Substitutions in a minibinder against a TACK group transcription elongation factor

The binder covers a patch of strands and loops on its target, a transcription elongation factor from the TACK group of archaea. The patch combines hydrophobic side chains with exposed backbone and polar groups. All structures and outcomes here come from computer prediction, and none has been measured in an assay.

Target sequence, possibly one domain of the protein: MGRKKRRRTFALKRVKRQSSMFRCPSCQHTSIVIDIDRKAGIARISCINCGLKRTIEVGEEEEQVDVYARFYDSFTEGT

Starting binder, 89 residues: SPEFDFRQFLFQKVNNVMQSDDDEEIDEVADDVIDRLRESGQDPLETLRRTRDKIDKMLEEEGEDEETIFGLILKKMKRIANKALDRLQ

Folding the sequences together gives this model.
């Protein structure tokens, strides 16, 4: 799994100080975390606060913000 | 207020130090967590233990075969909760 690392908390690159956090449409807390598995072509959306979980397909060039926008629209039934 | 959401607070603190492996910085976060719990009027030991139990349940559901951002956040939340518990004992 992980080895004792010295200066890194992620094997893959991340934003320097923090992971992006998104507002959960179910509980309204800023507690959504998005994990993109590009090899599998999916994104996992998880809420640390209420436990909401979703898996959606992701395009090769989509980033977390793009995934969140589609998830949010589908959760609220988009207009 | 009587409904201080400790898990959200801990999550936000952890997210601010996701890139840090500095023990001193992590220890400082653990102290901040204890201080905030005392200000809230919640029992620090009970709240930390309950939160750790919920984190462990979420980690079990995630499995340990992958290193997701969600899983890494949960692990660091647990590390800080354990440091805070050690300081209170």
């Amino acid at each position: 799994m992980g080895r004792k690392k010295r200066r890194r908390t992620f094997a893959l690159k991340r934003v320097k100080r923090q992971s992006s956090m998104f507002r959960c449409p179910s509980c309204q807390h800023t507690s959504i975390v998005i994990d993109i598995d590009r090899k599998a072509g999916i994104a996992r959306i998880s809420c640390i606060n209420c436990g909401l979980k979703r898996t959606i397909e992701v395009g090769e060039e989509e980033e977390q913000v793009d995934v969140y926008a589609r998830f949010y629209d589908s959760f609220t039934e988009g207009t | 207020s009587p409904e201080f959401d400790f898990r959200q607070f801990l999550f936000q603190k952890v997210n601010n130090v996701m890139q840090s492996d500095d023990d001193e910085e992590i220890d400082e976060v653990a102290d901040d967590v204890i201080d905030r719990l005392r200000e809230s009027g919640q029992d620090p030991l009970e709240t930390l233990r309950r939160t750790r139990d919920k984190i462990d349940k979420m980690l079990e559901e995630e499995g340990e075969d992958e290193e997701t951002i969600f899983g890494l956040i949960l692990k660091k939340m647990k590390r800080i909760a354990n440091k805070a518990l050690d300081r209170l004992q």

Target residues are labelled as such, and all others belong to the binder. At the start, F11 in helix 1 and I69, F70, I73 and M77 in helix 4 together cover target M21, V33 and I48. R7, Q8 and N15 hydrogen-bond to target backbone, the backbone of I69 and F70 bonds to target D35, and E62 in helix 3 forms a salt bridge with target K53. Each variant is made from, and compared with, the best design so far, called the incumbent.

1. Q8E + I69N strengthens the modelled interaction. In helix 1, E8 keeps the glutamine's hydrogen bond to the backbone of target T30 and adds one to target H29. In helix 4, N69 gives up the isoleucine's contact with target V33 but bonds to the backbone of target I34. The binder shifts, and N15 loses its bond to target S19. Both new side chains find polar partners, which may explain the gain, though neither is tested alone. Both are carried forward.

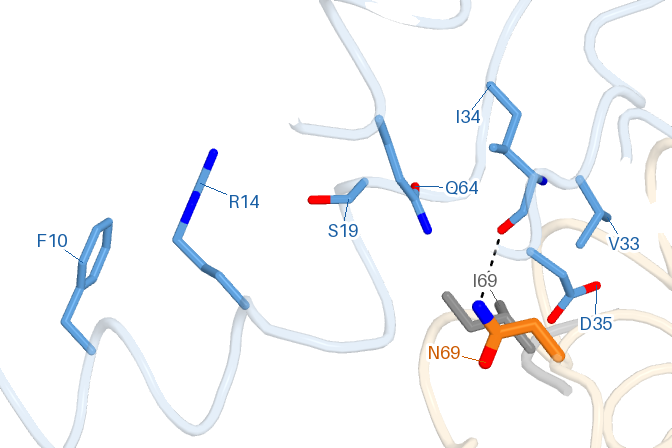
I69N near target V33, I34 and D35, with the old side chain in gray, the new one in orange and target residues in blue. Each close-up shows one of several predicted models, with close polar atoms joined by dashes; the text follows the consensus of the predictions, so the two can differ.

2. F11M + F70P + L74Y gives a far poorer predicted binder. Previously F11 and F70 lay against target V33 and I48, and L74 in helix 4 also met target I48. The variant cannot be placed reliably, so its contacts are unknown. Removing aromatic cover, introducing a proline that cannot donate a backbone hydrogen bond, and enlarging residue 74 could each be harmful.

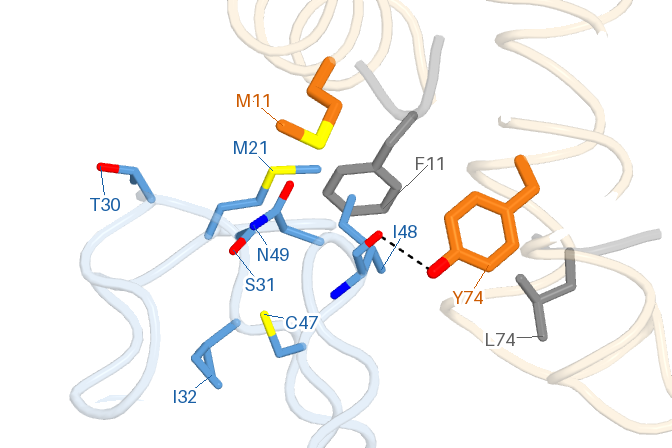
F11M and L74Y near target M21, T30, S31 and I48.

3. F11L + M18E weakens the modelled interaction. Leucine reaches target M21 and I48 but lacks the ring's contacts with target T30, S31 and V33. In the loop after helix 1, E18 only grazes target R14, where methionine had no lasting partner. The binder moves and F70 leaves target V33, suggesting that leucine is too small to span this patch.

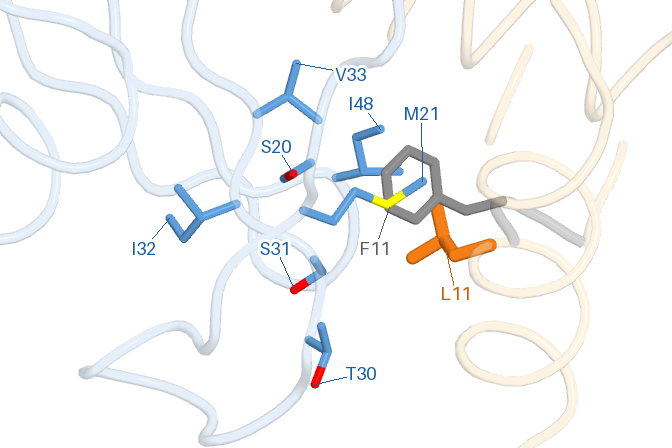
F11L among target M21, T30, S31, V33 and I48.

4. R7K + Q12L leaves predicted binding essentially unchanged, and the incumbent stays. In a shifted arrangement, K7 keeps the arginine's bond to the backbone of target N49 but loses hold of target I48. Further along helix 1, L12 retains the contact with target M21 and adds target T30. Either both substitutions are tolerated or their effects cancel.

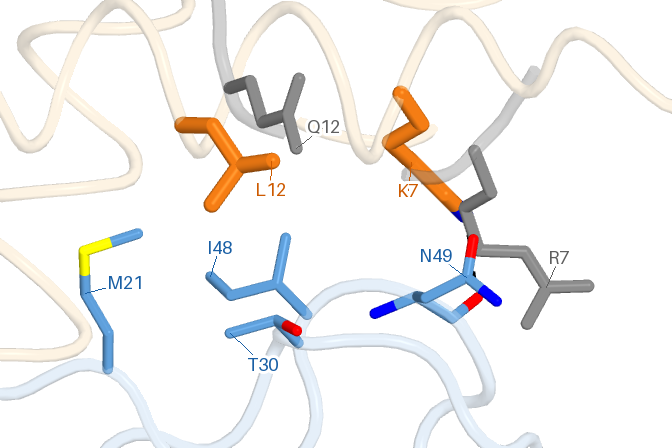
R7K and Q12L with target M21, T30, I48 and N49.

5. With R7E + N16D + T68Q, the modelled interaction gets much weaker. Glutamate cannot donate hydrogen bonds to backbone carbonyls as arginine can, and E7 hardly reaches target I48 and N49. As the binder moves, E8 loses target H29 and N69 loses its bond to target I34. Residue 16 in helix 1 remains marginal, and loop residue 68 still touches target D35. The charge reversal at position 7 is a plausible cause, but it is not isolated.

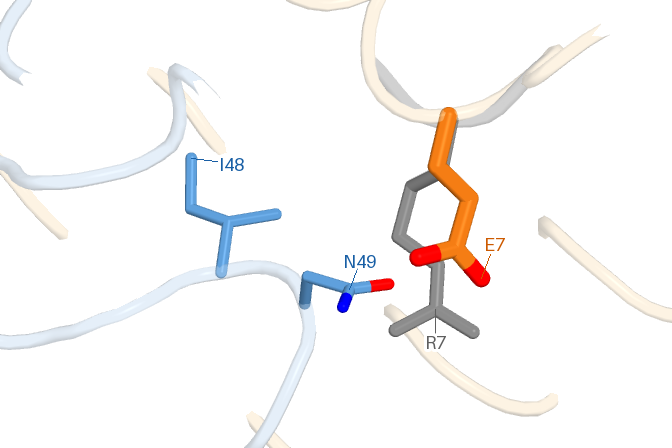
R7E beside target I48 and N49, with the old binder superimposed on the new pose.

6. F4L + N16D makes no appreciable difference to predicted binding. In the N-terminal loop, L4 meets target H29 and N49 and bonds to the latter through its backbone, whereas F4 had no persistent contact. D16 turns a glancing approach to target R17 into a salt bridge, while R7 loses its packing against target I48. Extra contacts at the edges need not bring a net gain, and neither substitution is kept.

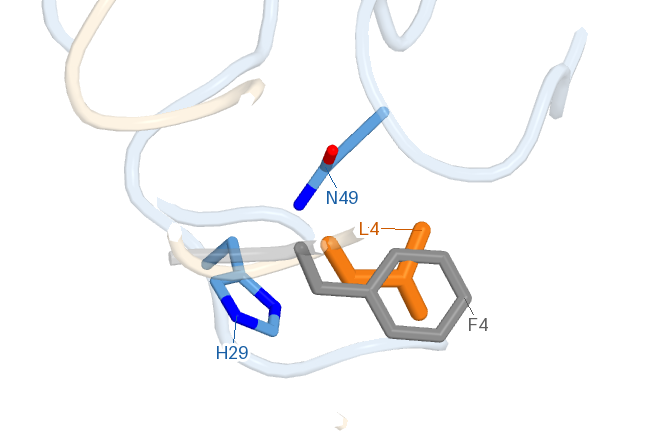
F4L beside target H29 and N49.

7. D5E + R7M + E8G is a poorer predicted binder. Loop residue E5 engages target H29 more fully than aspartate did, and M7 rests against target I48 and N49 without the arginine's hydrogen bonds. G8 loses the bonds to target H29 and T30. Since glycine also tends to destabilize helices, position 8 is a reasonable suspect.

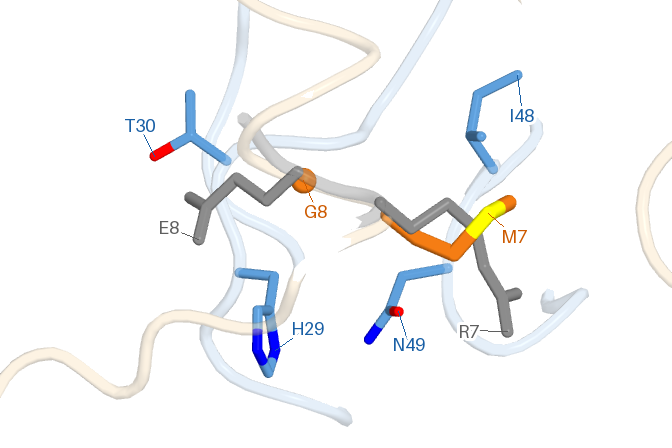
R7M and E8G with target H29, T30, I48 and N49.

8. After E8Q + Q12M, the modelled interaction is weaker. The restored glutamine bonds to the backbone of target T30 but not to target H29, while M12 touches target M21 as Q12 did. The binder shifts, taking F11 off target T30. This fits a useful bond between E8 and target H29, although Q12M may contribute to the loss.

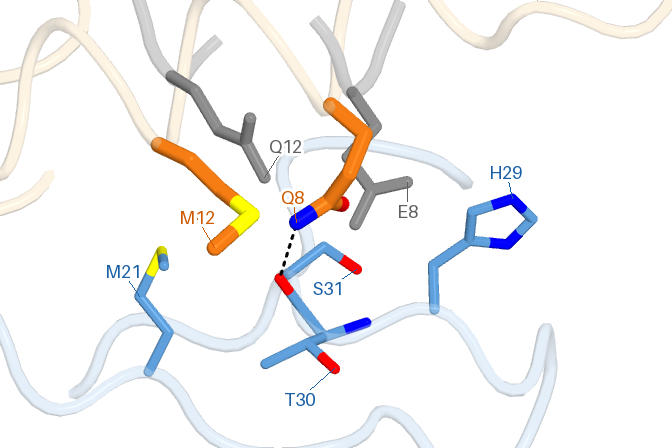
E8Q and Q12M with target M21, H29, T30 and S31.

9. Q12N + N16Y + Q19F lowers predicted affinity. N12 still meets target M21, and Y16 loses the asparagine's faint contact with target R17. In the loop after helix 1, F19 lies against that arginine, which Q19 only brushed. These small changes do not explain the decline.

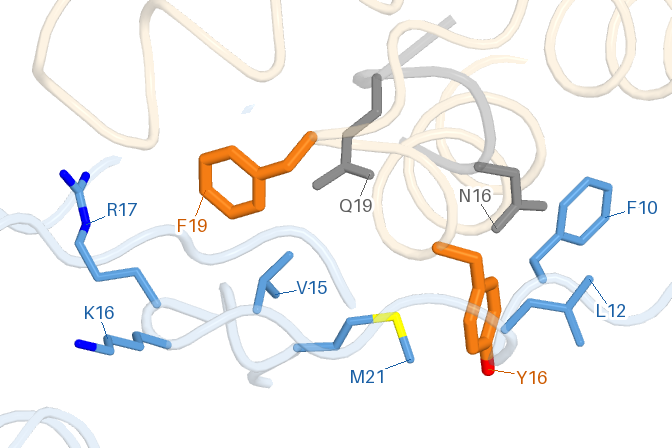
Q19F and N16Y near target K16, R17 and M21.

10. E8D + L74E makes the modelled interaction far weaker. No reliable bound arrangement emerges, so explanations are tentative. Aspartate may be too short to reproduce the bonds from E8 to target H29 and T30. Glutamate at position 74 would put a charge where leucine met hydrophobic target I48, and burying an unpaired charge is costly.

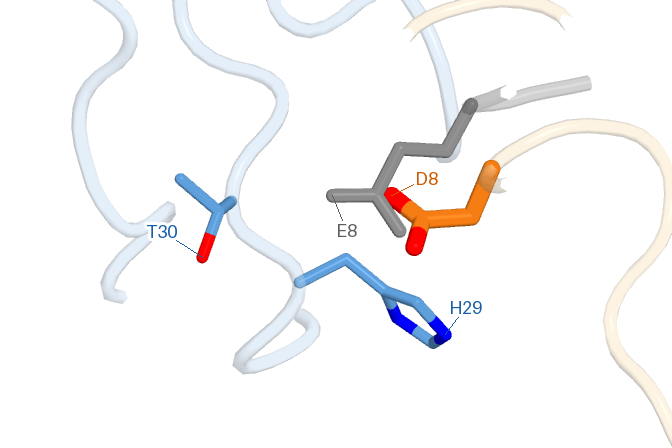
E8D beside target H29 and T30.

11. Q12T + Q19M yields a poorer predicted binder. T12 preserves the contact with target M21, and M19 settles against target R17 more fully than glutamine did. The binder repositions, and N15 regains its bond to the backbone of target S19. Threonine's low helix propensity may matter, but the contacts offer no clear cause.

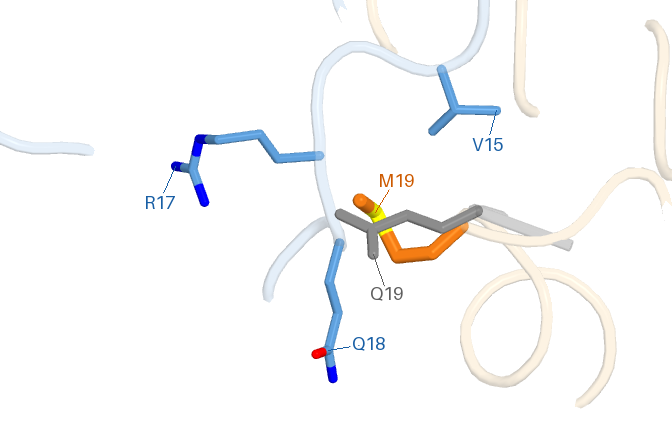
Q19M near target V15, R17 and Q18, with the old binder overlaid on the new pose.

12. D5N + L74F weakens predicted binding. N5 touches target H29 and bonds to target N49, where D5 made only a slight approach to the histidine. F74 meets target I48 as leucine did, but R7, F70 and M77 all lose their packing against it. The larger ring may crowd its neighbours away from this shared hydrophobic partner.

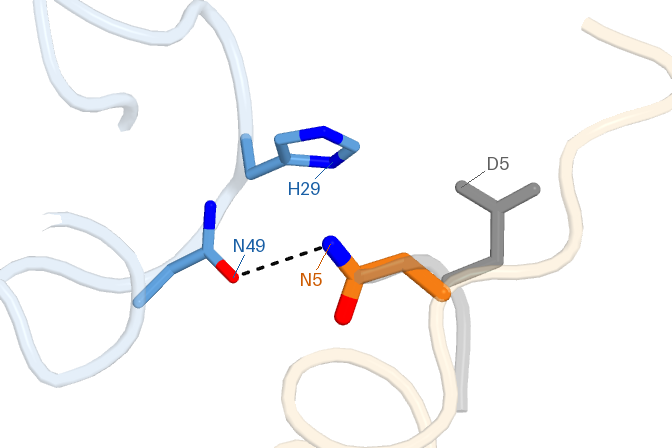
D5N with target H29 and N49.

13. For Q19M + F70S + L74V, the modelled interaction is weaker. S70 adds a hydrogen bond to target D35 and still touches target V33, but loses the ring's contacts with target S46 and I48. The shorter V74 scarcely reaches target I48, and M19 only skims the target. With the binder displaced, F11 also leaves target V33. A new polar bond apparently cannot make up for the lost hydrophobic cover.

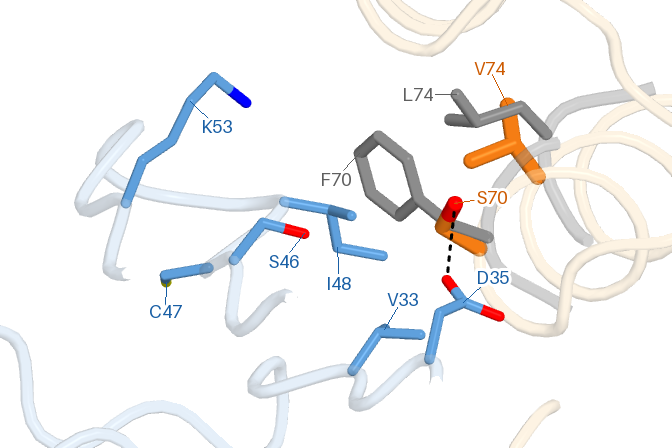
F70S and L74V near target V33, D35, S46 and I48.

14. D5T + Q12D + E62F is a weaker predicted binder. T5 remains at the fringe of target H29, and D12 still contacts target M21. F62 lies against target K53 but cannot form the glutamate's salt bridge, and the binder shifts. The missing charge pair is a likely contributor, though aspartate in helix 1 may also be unfavorable.

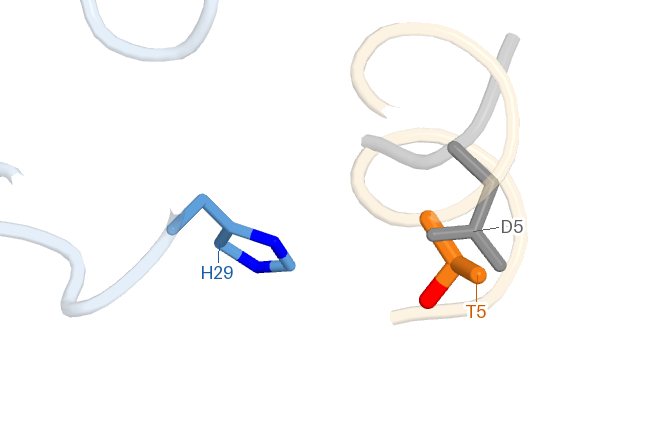
D5T beside target H29.

15. Q19E + T68L reduces the modelled binding strength. E19 comes close to target K16 and R17 without forming a salt bridge, much as Q19 hovered by the arginine. L68 touches target D35 as threonine did. Leucine may be a poorer neighbour for that carboxylate, but the contacts leave the result largely unexplained.

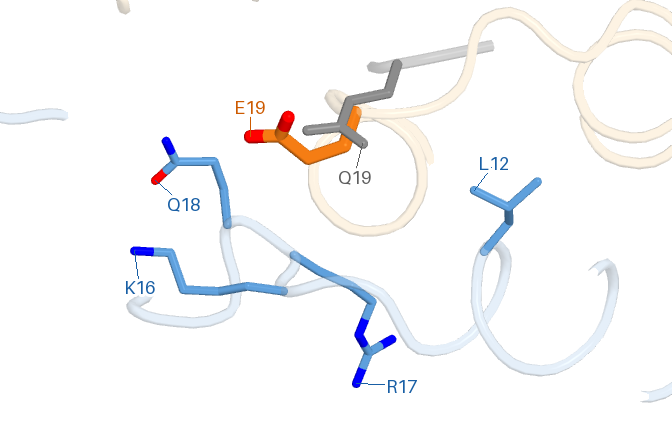
Q19E near target K16, R17 and Q18.

16. F11Q + N69K gives a much weaker modelled interaction. Q11 bonds to target T30 and S31 but abandons target V33 and I48. K69 touches target V33 and keeps the backbone bond to target D35, yet loses the bond to target I34. In the altered arrangement, F70 leaves target V33 and L74 leaves target I48. As in variant 3, replacing F11 accompanies a loosening of hydrophobic contacts, though K69 may share responsibility.

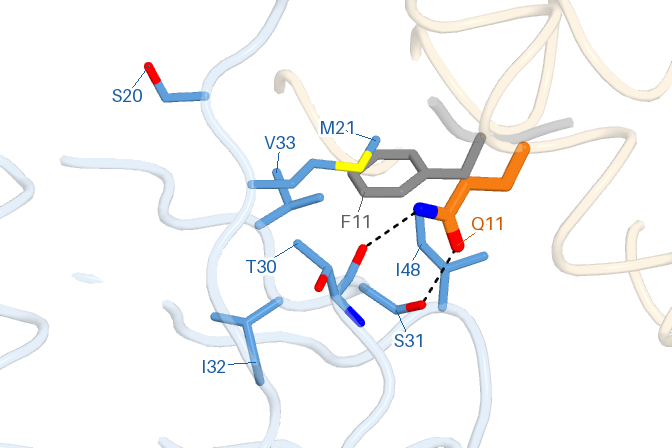
F11Q among target M21, T30, S31, V33 and I48.

17. With E8M + M58Y, predicted binding falls sharply. M8 touches target H29, S31 and N49 but makes none of the glutamate's hydrogen bonds. In helix 3, Y58 replaces a slight contact with target I48 by a fuller one, reaches target G51 and bonds to the backbone of target N49. The binder shifts. Lost polar anchoring at position 8, or displacement by the bulky tyrosine, could outweigh these additions.

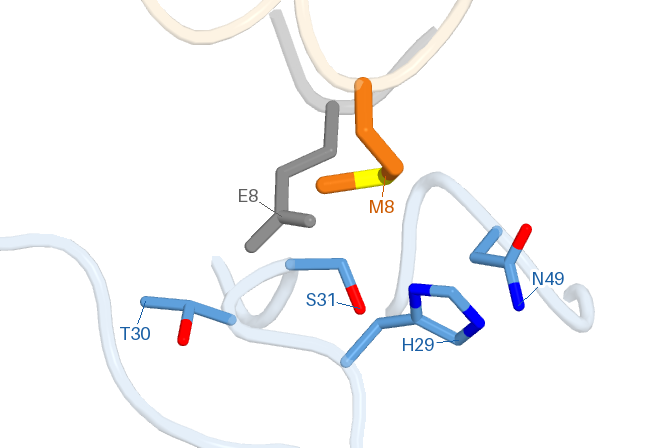
E8M with target H29, T30, S31 and N49.

18. R7M + K54R + D65E produces a better predicted binder. M7 keeps contact with target I48 but gives up the arginine's backbone bonds. In helix 3, R54 now bonds to the backbone of target N49, where K54 had no lasting contact, and M58 closes against target I48. Loop residue 65 stays clear of the target, while E66 comes near the like-charged target D37. R54 may take over part of the role of R7, and R7M evidently need not be harmful, despite variant 7. All three substitutions pass into the new incumbent.

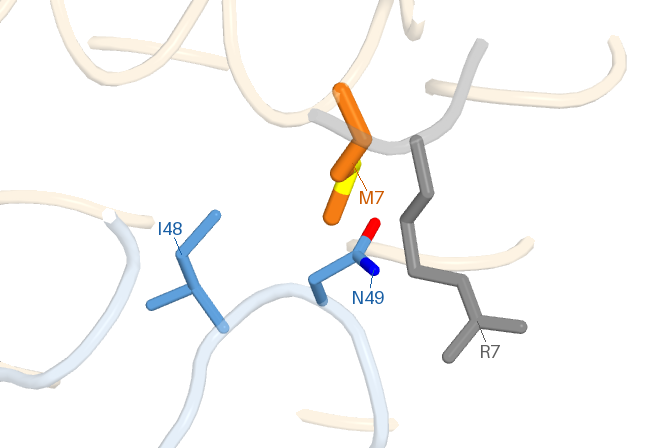
R7M beside target I48 and N49.

19. D5S + Q19D makes the modelled interaction stronger. In the incumbent, D5 bonds to target H29, whereas S5 stays against that histidine and bonds to target N49. P2 now meets target Q28 and H29, and the backbone of E3 bonds to target H29. Residue 19 has no stable partner before or after. A better seated N-terminal loop may explain the gain, although N5 made similar contacts in variant 12 and Q19D cannot be excluded. Both substitutions are kept.

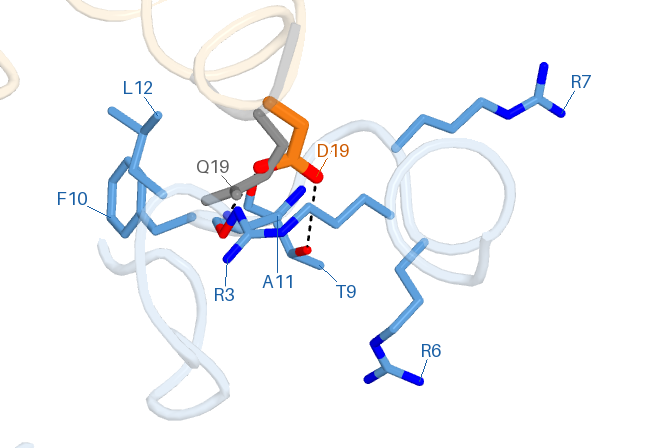
Q19D near target R6, R7 and F10, with the old binder superimposed on the new pose.

Variant 19 is the best design overall, carrying D5S + R7M + Q8E + Q19D + K54R + D65E + I69N. It is a far better predicted binder than the starting design, and its interface is modelled with confidence.

Final sequence: SPEFSFMEFLFQKVNNVMDSDDDEEIDEVADDVIDRLRESGQDPLETLRRTRDRIDKMLEEEGEEEETNFGLILKKMKRIANKALDRLQ

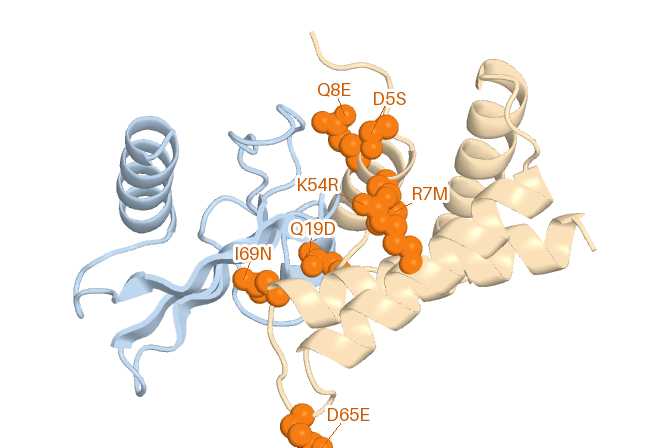
The final complex, with the target in pale blue, the binder in pale orange and side chains that differ from the start as orange spheres.

The predictions favor a closely fitted hydrophobic centre over target M21, V33 and I48. Phenylalanines at binder positions 11 and 70 provide broad cover, supported by M7, I73, M77 and a medium-sized leucine at 74. Every variant altering position 11, 70 or 74 is predicted to bind less well, although each carries other substitutions too.

Around that centre, the predictions favor polar side chains with the reach to meet specific partners: glutamate at 8 for target H29 and T30, asparagine at 69 for the backbone of target I34, arginine at 54 for the backbone of target N49, and glutamate at 62 for target K53. A small serine at 5 suits target H29 and N49, and the backbone at 69 and 70 should stay paired with target D35.

The modelled results argue against shrinking the phenylalanines or making them polar, resizing or charging residue 74, replacing E8, and placing an acid at 7. They also offer little reason to pursue extra contacts with target R17, which bring no predicted gain in the variants that make them.